The starting design was a 63-residue minibinder modelled against a SUKH-3 immunity protein from Streptomyces.

Target sequence: MRFPSTRQEAEAWFRRYGWSPERDIGAEADVLVQKAREQAAEYGVSYVVSEFARDFIRSFGGLRILFDDSPENHFVAKPGFAYKGGAEGIEEFSGELGESLFPLGFDTYDGAVMLVDGRGRFFLMHHTGNYYLGDDALQAVTNFMTADMQDAEDFYV

Starting sequence: MKRELIRKFIAGLSPEDREELRAIARNVVENNSAIRPKSPSLKDFYLPIRNKKHAEIILEELA

Modelled complex:
């Protein structure tokens, strides 16, 4: 699969899967966020939901965006985490950053989790390390897709 | 993924897996494109392998 190399190419790709710059799912974003908070509460975790997290979910929430030519690899823009250890990992990463983190979605191949902090910085949590994706939502999803990312250690307190 | 971790990862691969890794990394650098790994040893590292900076380091270490 050829990666998008410009913002325009990335936008064209995301539009194929139902995204647009004007997209706002309104109250459906609140439903998705609430489900994620309920899931986290089952593990004794309370997520801080920033304006950045809500904005992202309004824009991308509910979408499944193909990330390579494998039908098994999508980005799923669904806040929450699929396995028990995910909440613990997010708490640990949050501690290293000194910032709250909210899960925005994951890829279906590796289960890598995209996150946003309280300052609007986007990160990726993966079993090979934590990574920084940028501070712009569209660019961050593109960077996740293309793995154009840097080690998150540069951001630790 | 730091160079030291990349070096350790490569050291644990079979010759066949190193050939597959080289092909994937070359495709990232030359074609800006992903090839899904077939080897189980590579599947767990597919995300960082797709990174162009990591792919360049991988090619250097495999040379």
């Amino acid at each position: 699969m050829r990666f998008p190399s410009t913002r325009q190419e990335a936008e064209a790709w995301f539009r194929r899967y139902g995204w647009s710059p004007e997209r706002d799912i309104g109250a459906e974003a609140d439903v998705l966020v609430q489900k994620a908070r309920e899931q986290a509460a089952e593990y004794g975790v309370s997520y801080v939901v920033s304006e950045f997290a809500r904005d992202f979910i309004r824009s991308f929430g509910g979408l499944r965006i193909l990330f390579d030519d494998s039908p098994e690899n999508h980005f799923v823009a669904k806040p929450g985490f699929a396995y028990k250890g995910g909440a613990e990992g997010i708490e640990e990463f949050s501690g290293e950053l000194g910032e709250s983190l909210f899960p925005l979605g994951f890829d279906t191949y590796d289960g890598a989790v995209m996150l946003v902090d309280g300052r609007g910085r986007f990160f990726l949590m993966h079993h090979t390390g934590n990574y920084y994706l940028g501070d712009d939502a569209l660019q961050a999803v593109t960077n996740f897709m293309t793995a154009d990312m840097q080690d998150a250690e540069d951001f630790y307190v | 993924m730091k160079r030291e971790l990349i070096r350790k990862f490569i050291a644990g691969l079979s010759p066949e897996d190193r050939e597959e890794l080289r092909a994937i990394a070359r495709n990232v650098v030359e074609n800006n494109s992903a090839i899904r790994p077939k080897s189980p040893s590579l599947k767990d590292f597919y995300l960082p392998i797709r990174n162009k900076k990591h792919a360049e380091i991988i090619l250097e270490e495999l040379a």

The binder's third helix lay across target Tyr109, Leu124, His126, His127, Thr128 and Met149. The preceding loop met the target's N-terminus, and binder Lys2 formed a salt bridge with target Glu153. All structures and outcomes here were computed, not measured, with each change judged from its predicted interface. Replaced residues always belong to the binder, and the parent is the best design at that point.

The first mutant combined Arg50 to Lys with Asn51 to Thr. The arginine had rested on target Phe3 and hydrogen-bonded to the backbone of Met145, and the asparagine to that of Ala147 and Met149. The mutant ranked far worse and had no reliable pose. Shorter side chains may have failed to reach the target backbone.

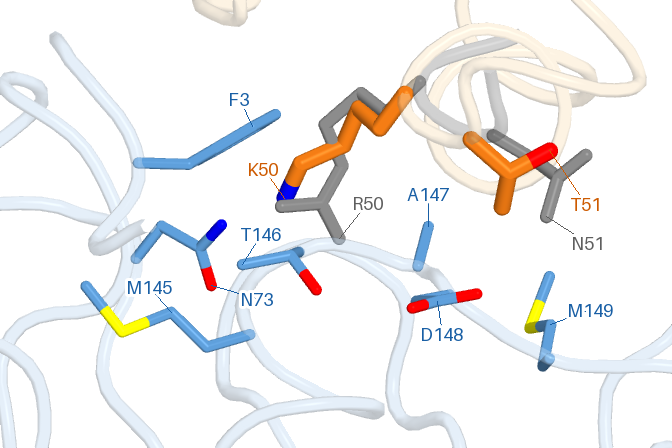
Arg50 to Lys and Asn51 to Thr on the parent's pose, with old side chains gray, new ones orange, and target residues, including Met145 and Ala147, blue. The close-ups each come from a single predicted structure, whose polar contacts are dashed; the text goes by what most predictions agree on, which may be fewer bonds.

Asn32 to Met and Ala34 to Arg altered loop residues that paired with the backbone of target Phe3 and Met1, respectively. The predicted result was a loss. The binder could not be placed confidently, perhaps because longer side chains disturbed that pairing.

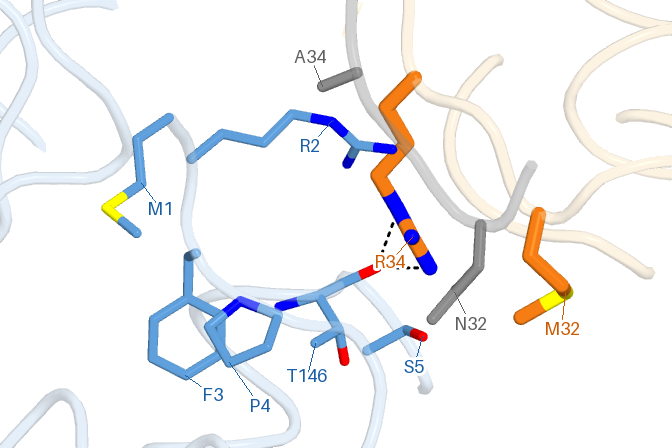
Asn32 to Met and Ala34 to Arg beside target Met1, Arg2 and Phe3.

Ser33 to Met, Pro48 to Asn and Arg50 to Trp changed residues touching target Met1, Thr128 and Met145, in that order. Together they were expected to hurt greatly. No clear pose emerged, and a rigid indole may have been a poor substitute for arginine's flexible reach.

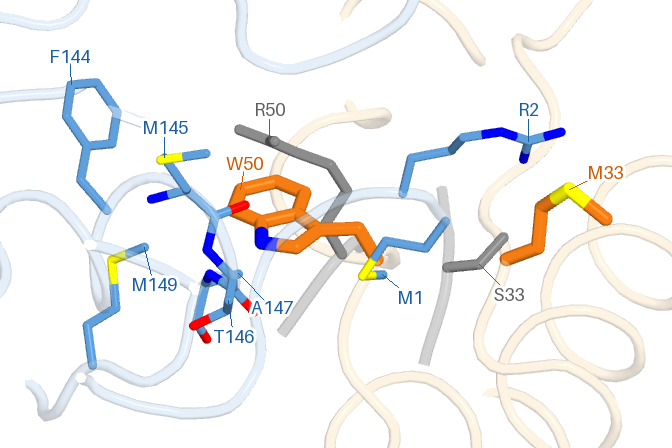
Arg50 to Trp and Ser33 to Met near target Met145 and Met1.

Ser33 to Phe came with Leu47 to His. The serine had bonded to the backbone of target Met1, while the leucine lay against Leu124, His126 and Met149. This pair ranked worse, and its uncertain placement left the cause unresolved.

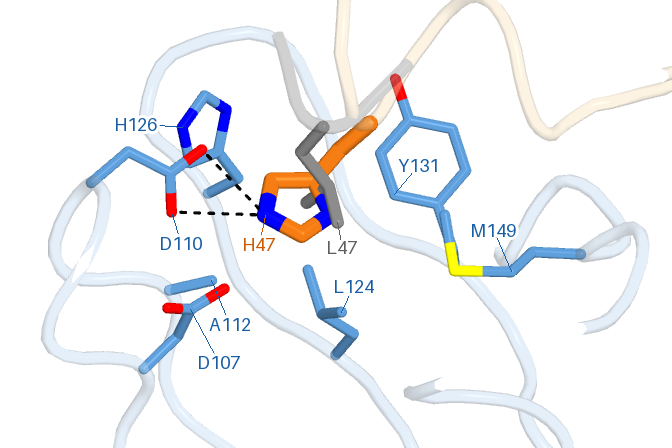
Leu47 to His among target Leu124, His126 and Met149.

Ser33 to Asn and Arg50 to Asp replaced the side chains bonding to the backbone of target Met1 and Met145. A large loss was predicted, with no dependable pose. Aspartate cannot donate a hydrogen bond to a carbonyl as arginine can, which plausibly contributed.

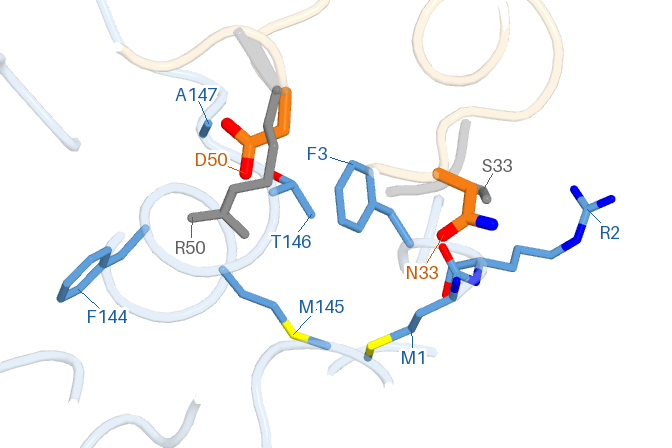
Arg50 to Asp and Ser33 to Asn, overlaid near target Met145 and Met1.

Pro37 to Ile, Leu47 to Tyr and Arg50 to Ile involved a glancing contact with target Tyr109, the packing around Leu124 and the bond to Met145. The mutant ranked far below the parent. Its contacts were uncertain, but tyrosine may have been too large, and isoleucine's side chain offers no hydrogen bond.

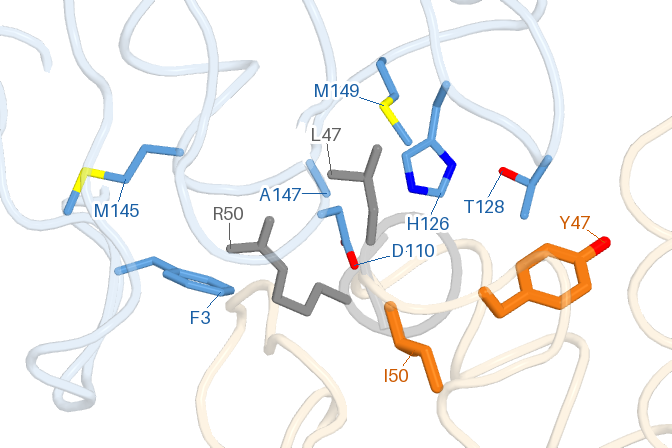
Leu47 to Tyr and Arg50 to Ile, overlaid near target His126, Met145 and Met149.

Binder Met1 to Phe, Asn32 to Phe and Leu47 to Gly changed residues resting on target Thr128, Phe3 and the Leu124 patch, respectively. The combination was expected to hurt and gave no settled pose. Glycine could have both emptied the patch and loosened the helix.

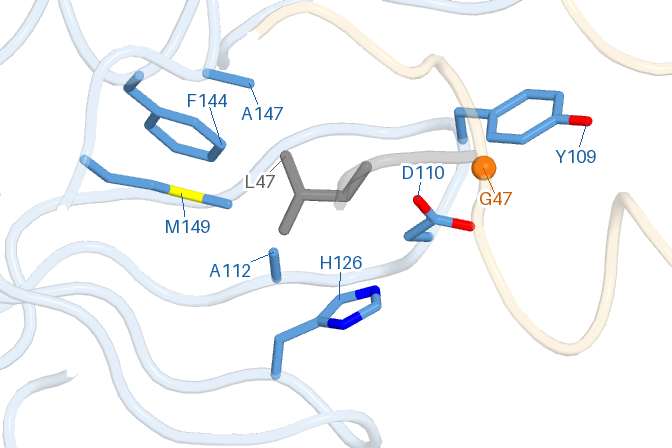
Leu47 to Gly, overlaid near target Ala112, His126 and Met149.

Arg36 to Asn was paired with Leu47 to His. The arginine had touched target Ser70 and Tyr109, and the leucine Leu124, His126 and Met149. This mutant ranked far better and became the parent. Asn36 hydrogen-bonded to target Asp68. His47 bonded to target Asp107, Asp110 and the backbone of Phe144, while fitting against Ala112 and Leu124. The site thus appeared to be a partly acidic pocket, suited to a ring that could both pack and donate hydrogen bonds. Yet the same histidine had ranked worse alongside Phe33, so the gain could be assigned only to the pair.

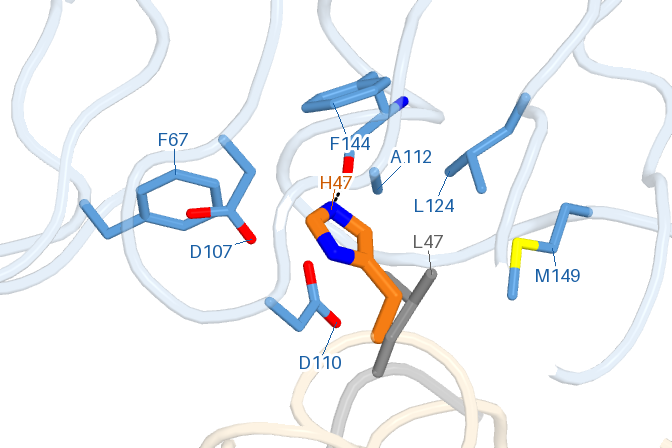
Leu47 to His among target Asp107, Asp110, Leu124 and Phe144.

In this parent, Ala34 grazed target Arg2, and Arg50 touched target Phe67 while still bonding to Met145. Ala34 to Asp with Arg50 to Ile produced a large predicted loss. No trustworthy pose remained, again consistent with a role for the arginine's bond to the target backbone.

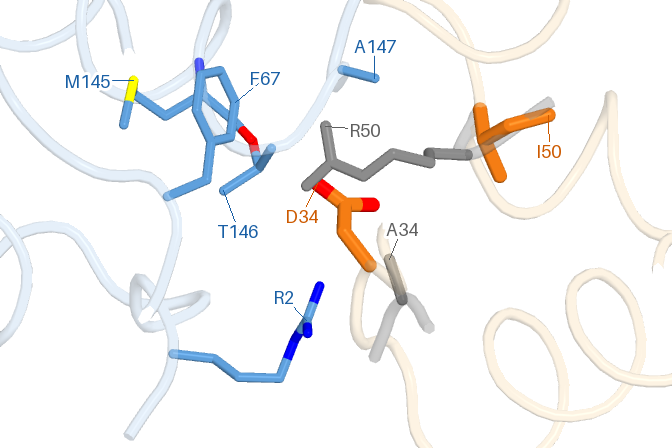
Arg50 to Ile and Ala34 to Asp, overlaid near target Phe67, Met145 and Arg2.

Asn32 to Gly, Asn36 to Arg and His47 to Gln altered a faint contact with target Ser5, the bond to Asp68 and the acidic pocket. They were expected to hurt severely. The pose was unresolved, although glutamine may have supplied polarity without the ring's shape.

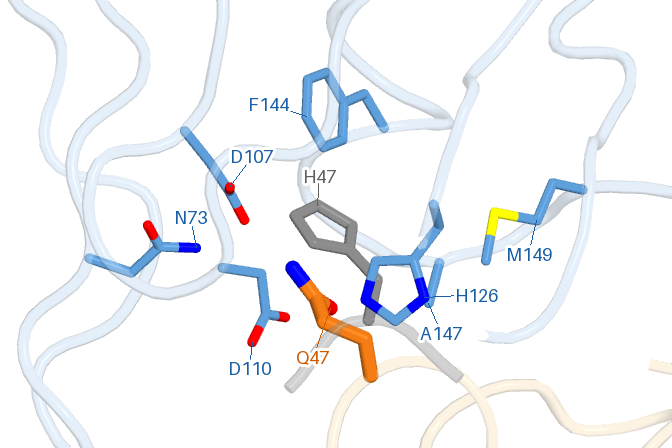
His47 to Gln near target Asp107, Asp110 and Phe144.

The same contacts were involved in Asn32 to Asp, Asn36 to Arg and His47 to Pro. This mutant also ranked far worse and lacked a credible placement. Proline has neither histidine's donors nor a backbone NH, so the bonds to target Asp110 were probably compromised.

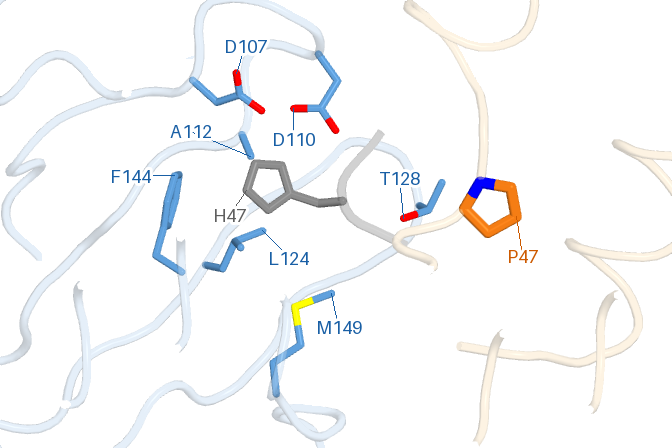
His47 to Pro, overlaid near target Asp107, Asp110 and Leu124.

Lys43 to Ile, Asp44 to Lys and Phe45 to Tyr changed consecutive helix residues. Lys43 had formed a salt bridge with target Glu72 and leaned on Tyr109, the Asp44 backbone had bonded to target His126 and His127, and Phe45 had covered target His127 and Thr128. A gain was predicted, and all three replacements were carried forward. Ile43 kept the Tyr109 contact without the salt bridge, Lys44 kept the backbone bond to His127, and Tyr45 sat much as phenylalanine had. These contacts did not explain the gain, though removing an aspartate near an acidic surface may have helped.

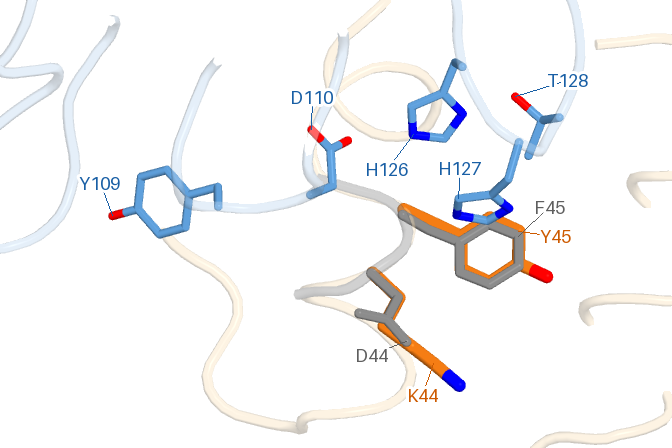
Phe45 to Tyr and Asp44 to Lys beside target His126, His127 and Thr128.

Lys44 to Met and Pro48 to Ala replaced residues contacting target His127 and His126, respectively. The predicted loss was large, and no firm pose was found. Either the positive charge or proline's constraint on the backbone may have mattered.

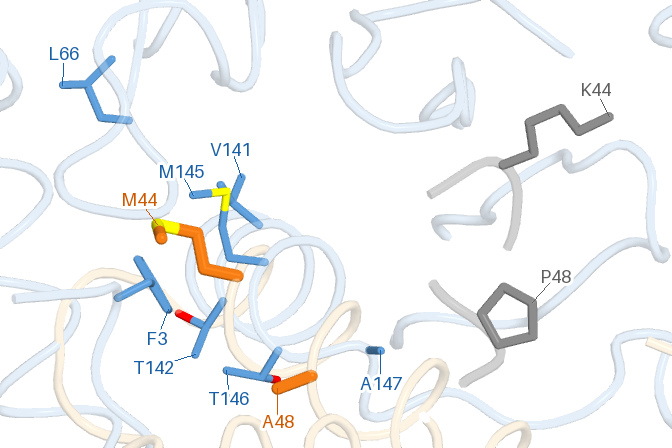
Pro48 to Ala and Lys44 to Met, overlaid with target Phe3, Met145 and Thr146 in view.

Leu5 to Val, Ala34 to Val and Lys44 to Glu affected packing on target Thr128 and backbone bonds to Arg2 and His127. The mutant ranked far worse. Its contacts could not be assigned, but repulsion between the glutamate and target Asp110 was one possible cause.

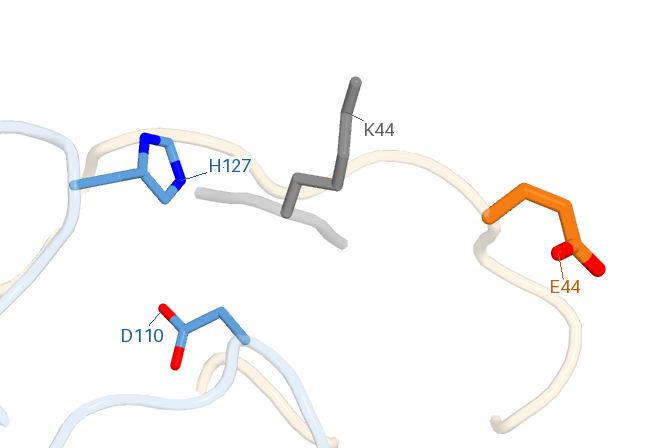
Lys44 to Glu, overlaid near target Asp110 and His127.

Asn32 to Arg, Asn36 to Glu and Tyr45 to Ala changed residues that, in turn, brushed target Ser5, bonded to Asp68 and Tyr109, and covered His127 and Thr128. The set was expected to hurt badly and left the pose undefined. Glutamate may have been repelled by Asp68, and alanine could hardly cover the same surface as a ring.

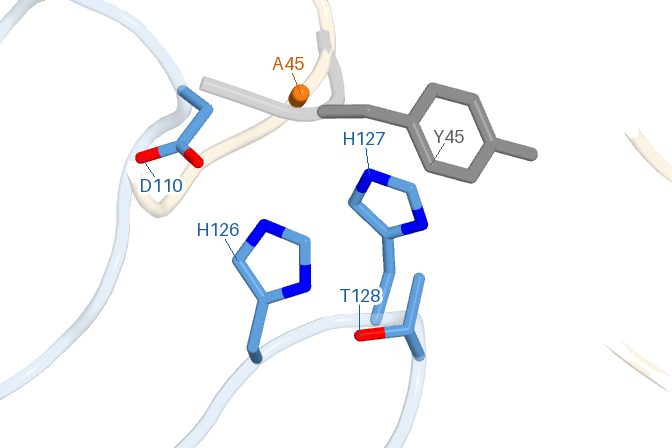
Tyr45 to Ala, overlaid near target His127 and Thr128.

Ile43 to Phe, Tyr45 to Arg and His54 to Val replaced residues lying on target Tyr109, the His127 and Thr128 pair, and Tyr131. A large predicted loss followed, and the binder shifted. Phe43 had no consistent partner, Arg45 moved to target Tyr109, and Val54 stayed on Tyr131. Binder Phe9 took over the surface vacated by Tyr45, while Lys2 lost its salt bridge to target Glu153. The parent's residues had probably helped fix the helix's position.

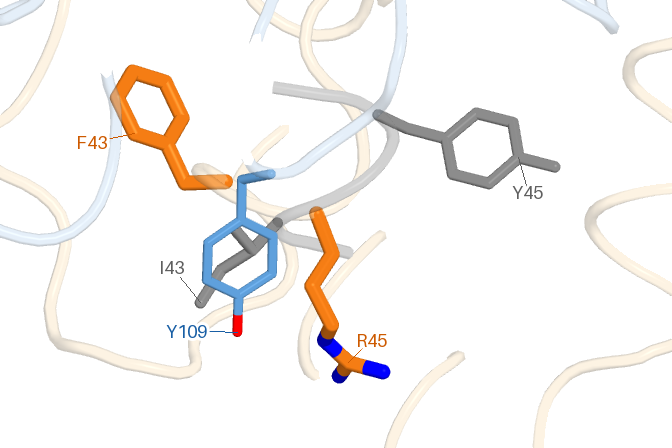
Tyr45 to Arg and Ile43 to Phe near target Tyr109, with the parent laid onto the mutant's pose.

Ser33 to Glu and Tyr45 to Gln altered a hydrogen bond to target Arg2 and the cover over His127 and Thr128. The mutant ranked far lower, without a convincing pose. Like the other nonaromatic replacements at position 45, it suggested a need for the ring without isolating it.

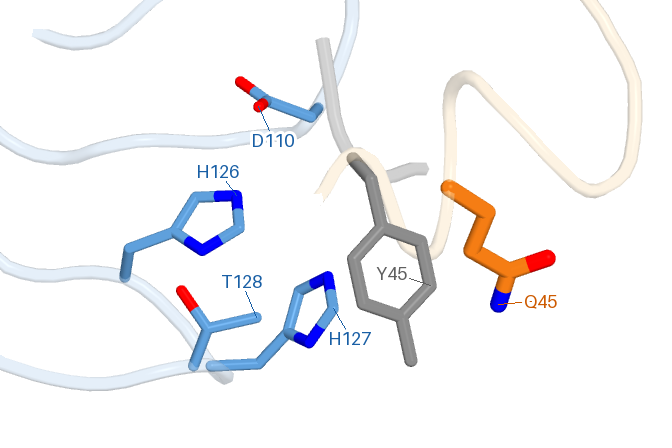
Tyr45 to Gln, overlaid near target His127 and Thr128.

Asn32 to Ile, Tyr46 to Ser and His47 to Asn involved the light touch on target Ser5, packing against Phe67, Tyr109 and Asp110, and the acidic pocket. The predicted loss was again large. No pose could be trusted, and the small polar side chains probably failed to fill the space of two rings.

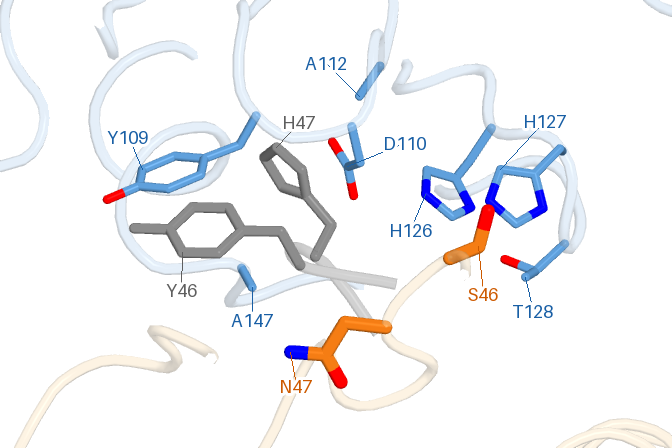
His47 to Asn and Tyr46 to Ser, overlaid near target Tyr109, Asp110 and Ala112.

The best design overall therefore carried Arg36 to Asn, Lys43 to Ile, Asp44 to Lys, Phe45 to Tyr and Leu47 to His. It ranked far better than the start and had a confidently predicted interface.

Final sequence: MKRELIRKFIAGLSPEDREELRAIARNVVENNSAINPKSPSLIKYYHPIRNKKHAEIILEELA

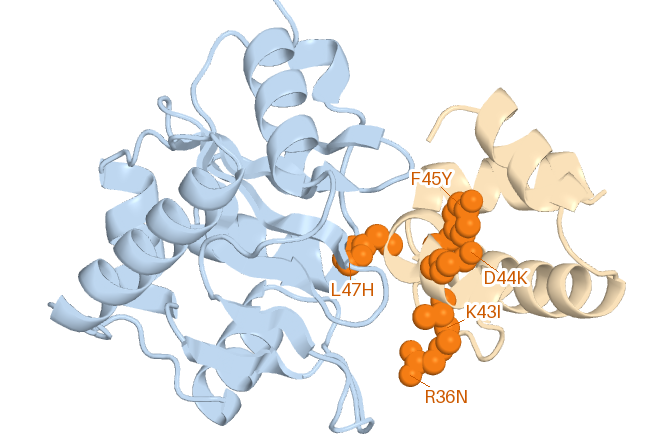
The final complex, with the target pale blue, the binder pale orange and the replaced side chains as orange spheres.

The predictions favored a binder anchored by its third helix, with His47 packing and hydrogen-bonding in the pocket formed by target Asp107, Asp110, Ala112, Leu124 and Phe144. Beside it, they favored aromatic rings at binder position 45, over target His127 and Thr128, and at 46, against target Phe67 and Tyr109, accompanied by binder Ile43, Lys44 and Pro48. Polar side chains secured the edges, with binder Asn36 reaching target Asp68, and binder Arg50 and Asn51 reaching the target backbone at Met145, Ala147 and Met149. Because every mutant combined replacements, these preferences remained inferences. Within that limit, the predictions argued against glutamate at 36 or 44, against removing the rings at 45 to 47, and against giving up Arg50, whose replacement always accompanied a large loss.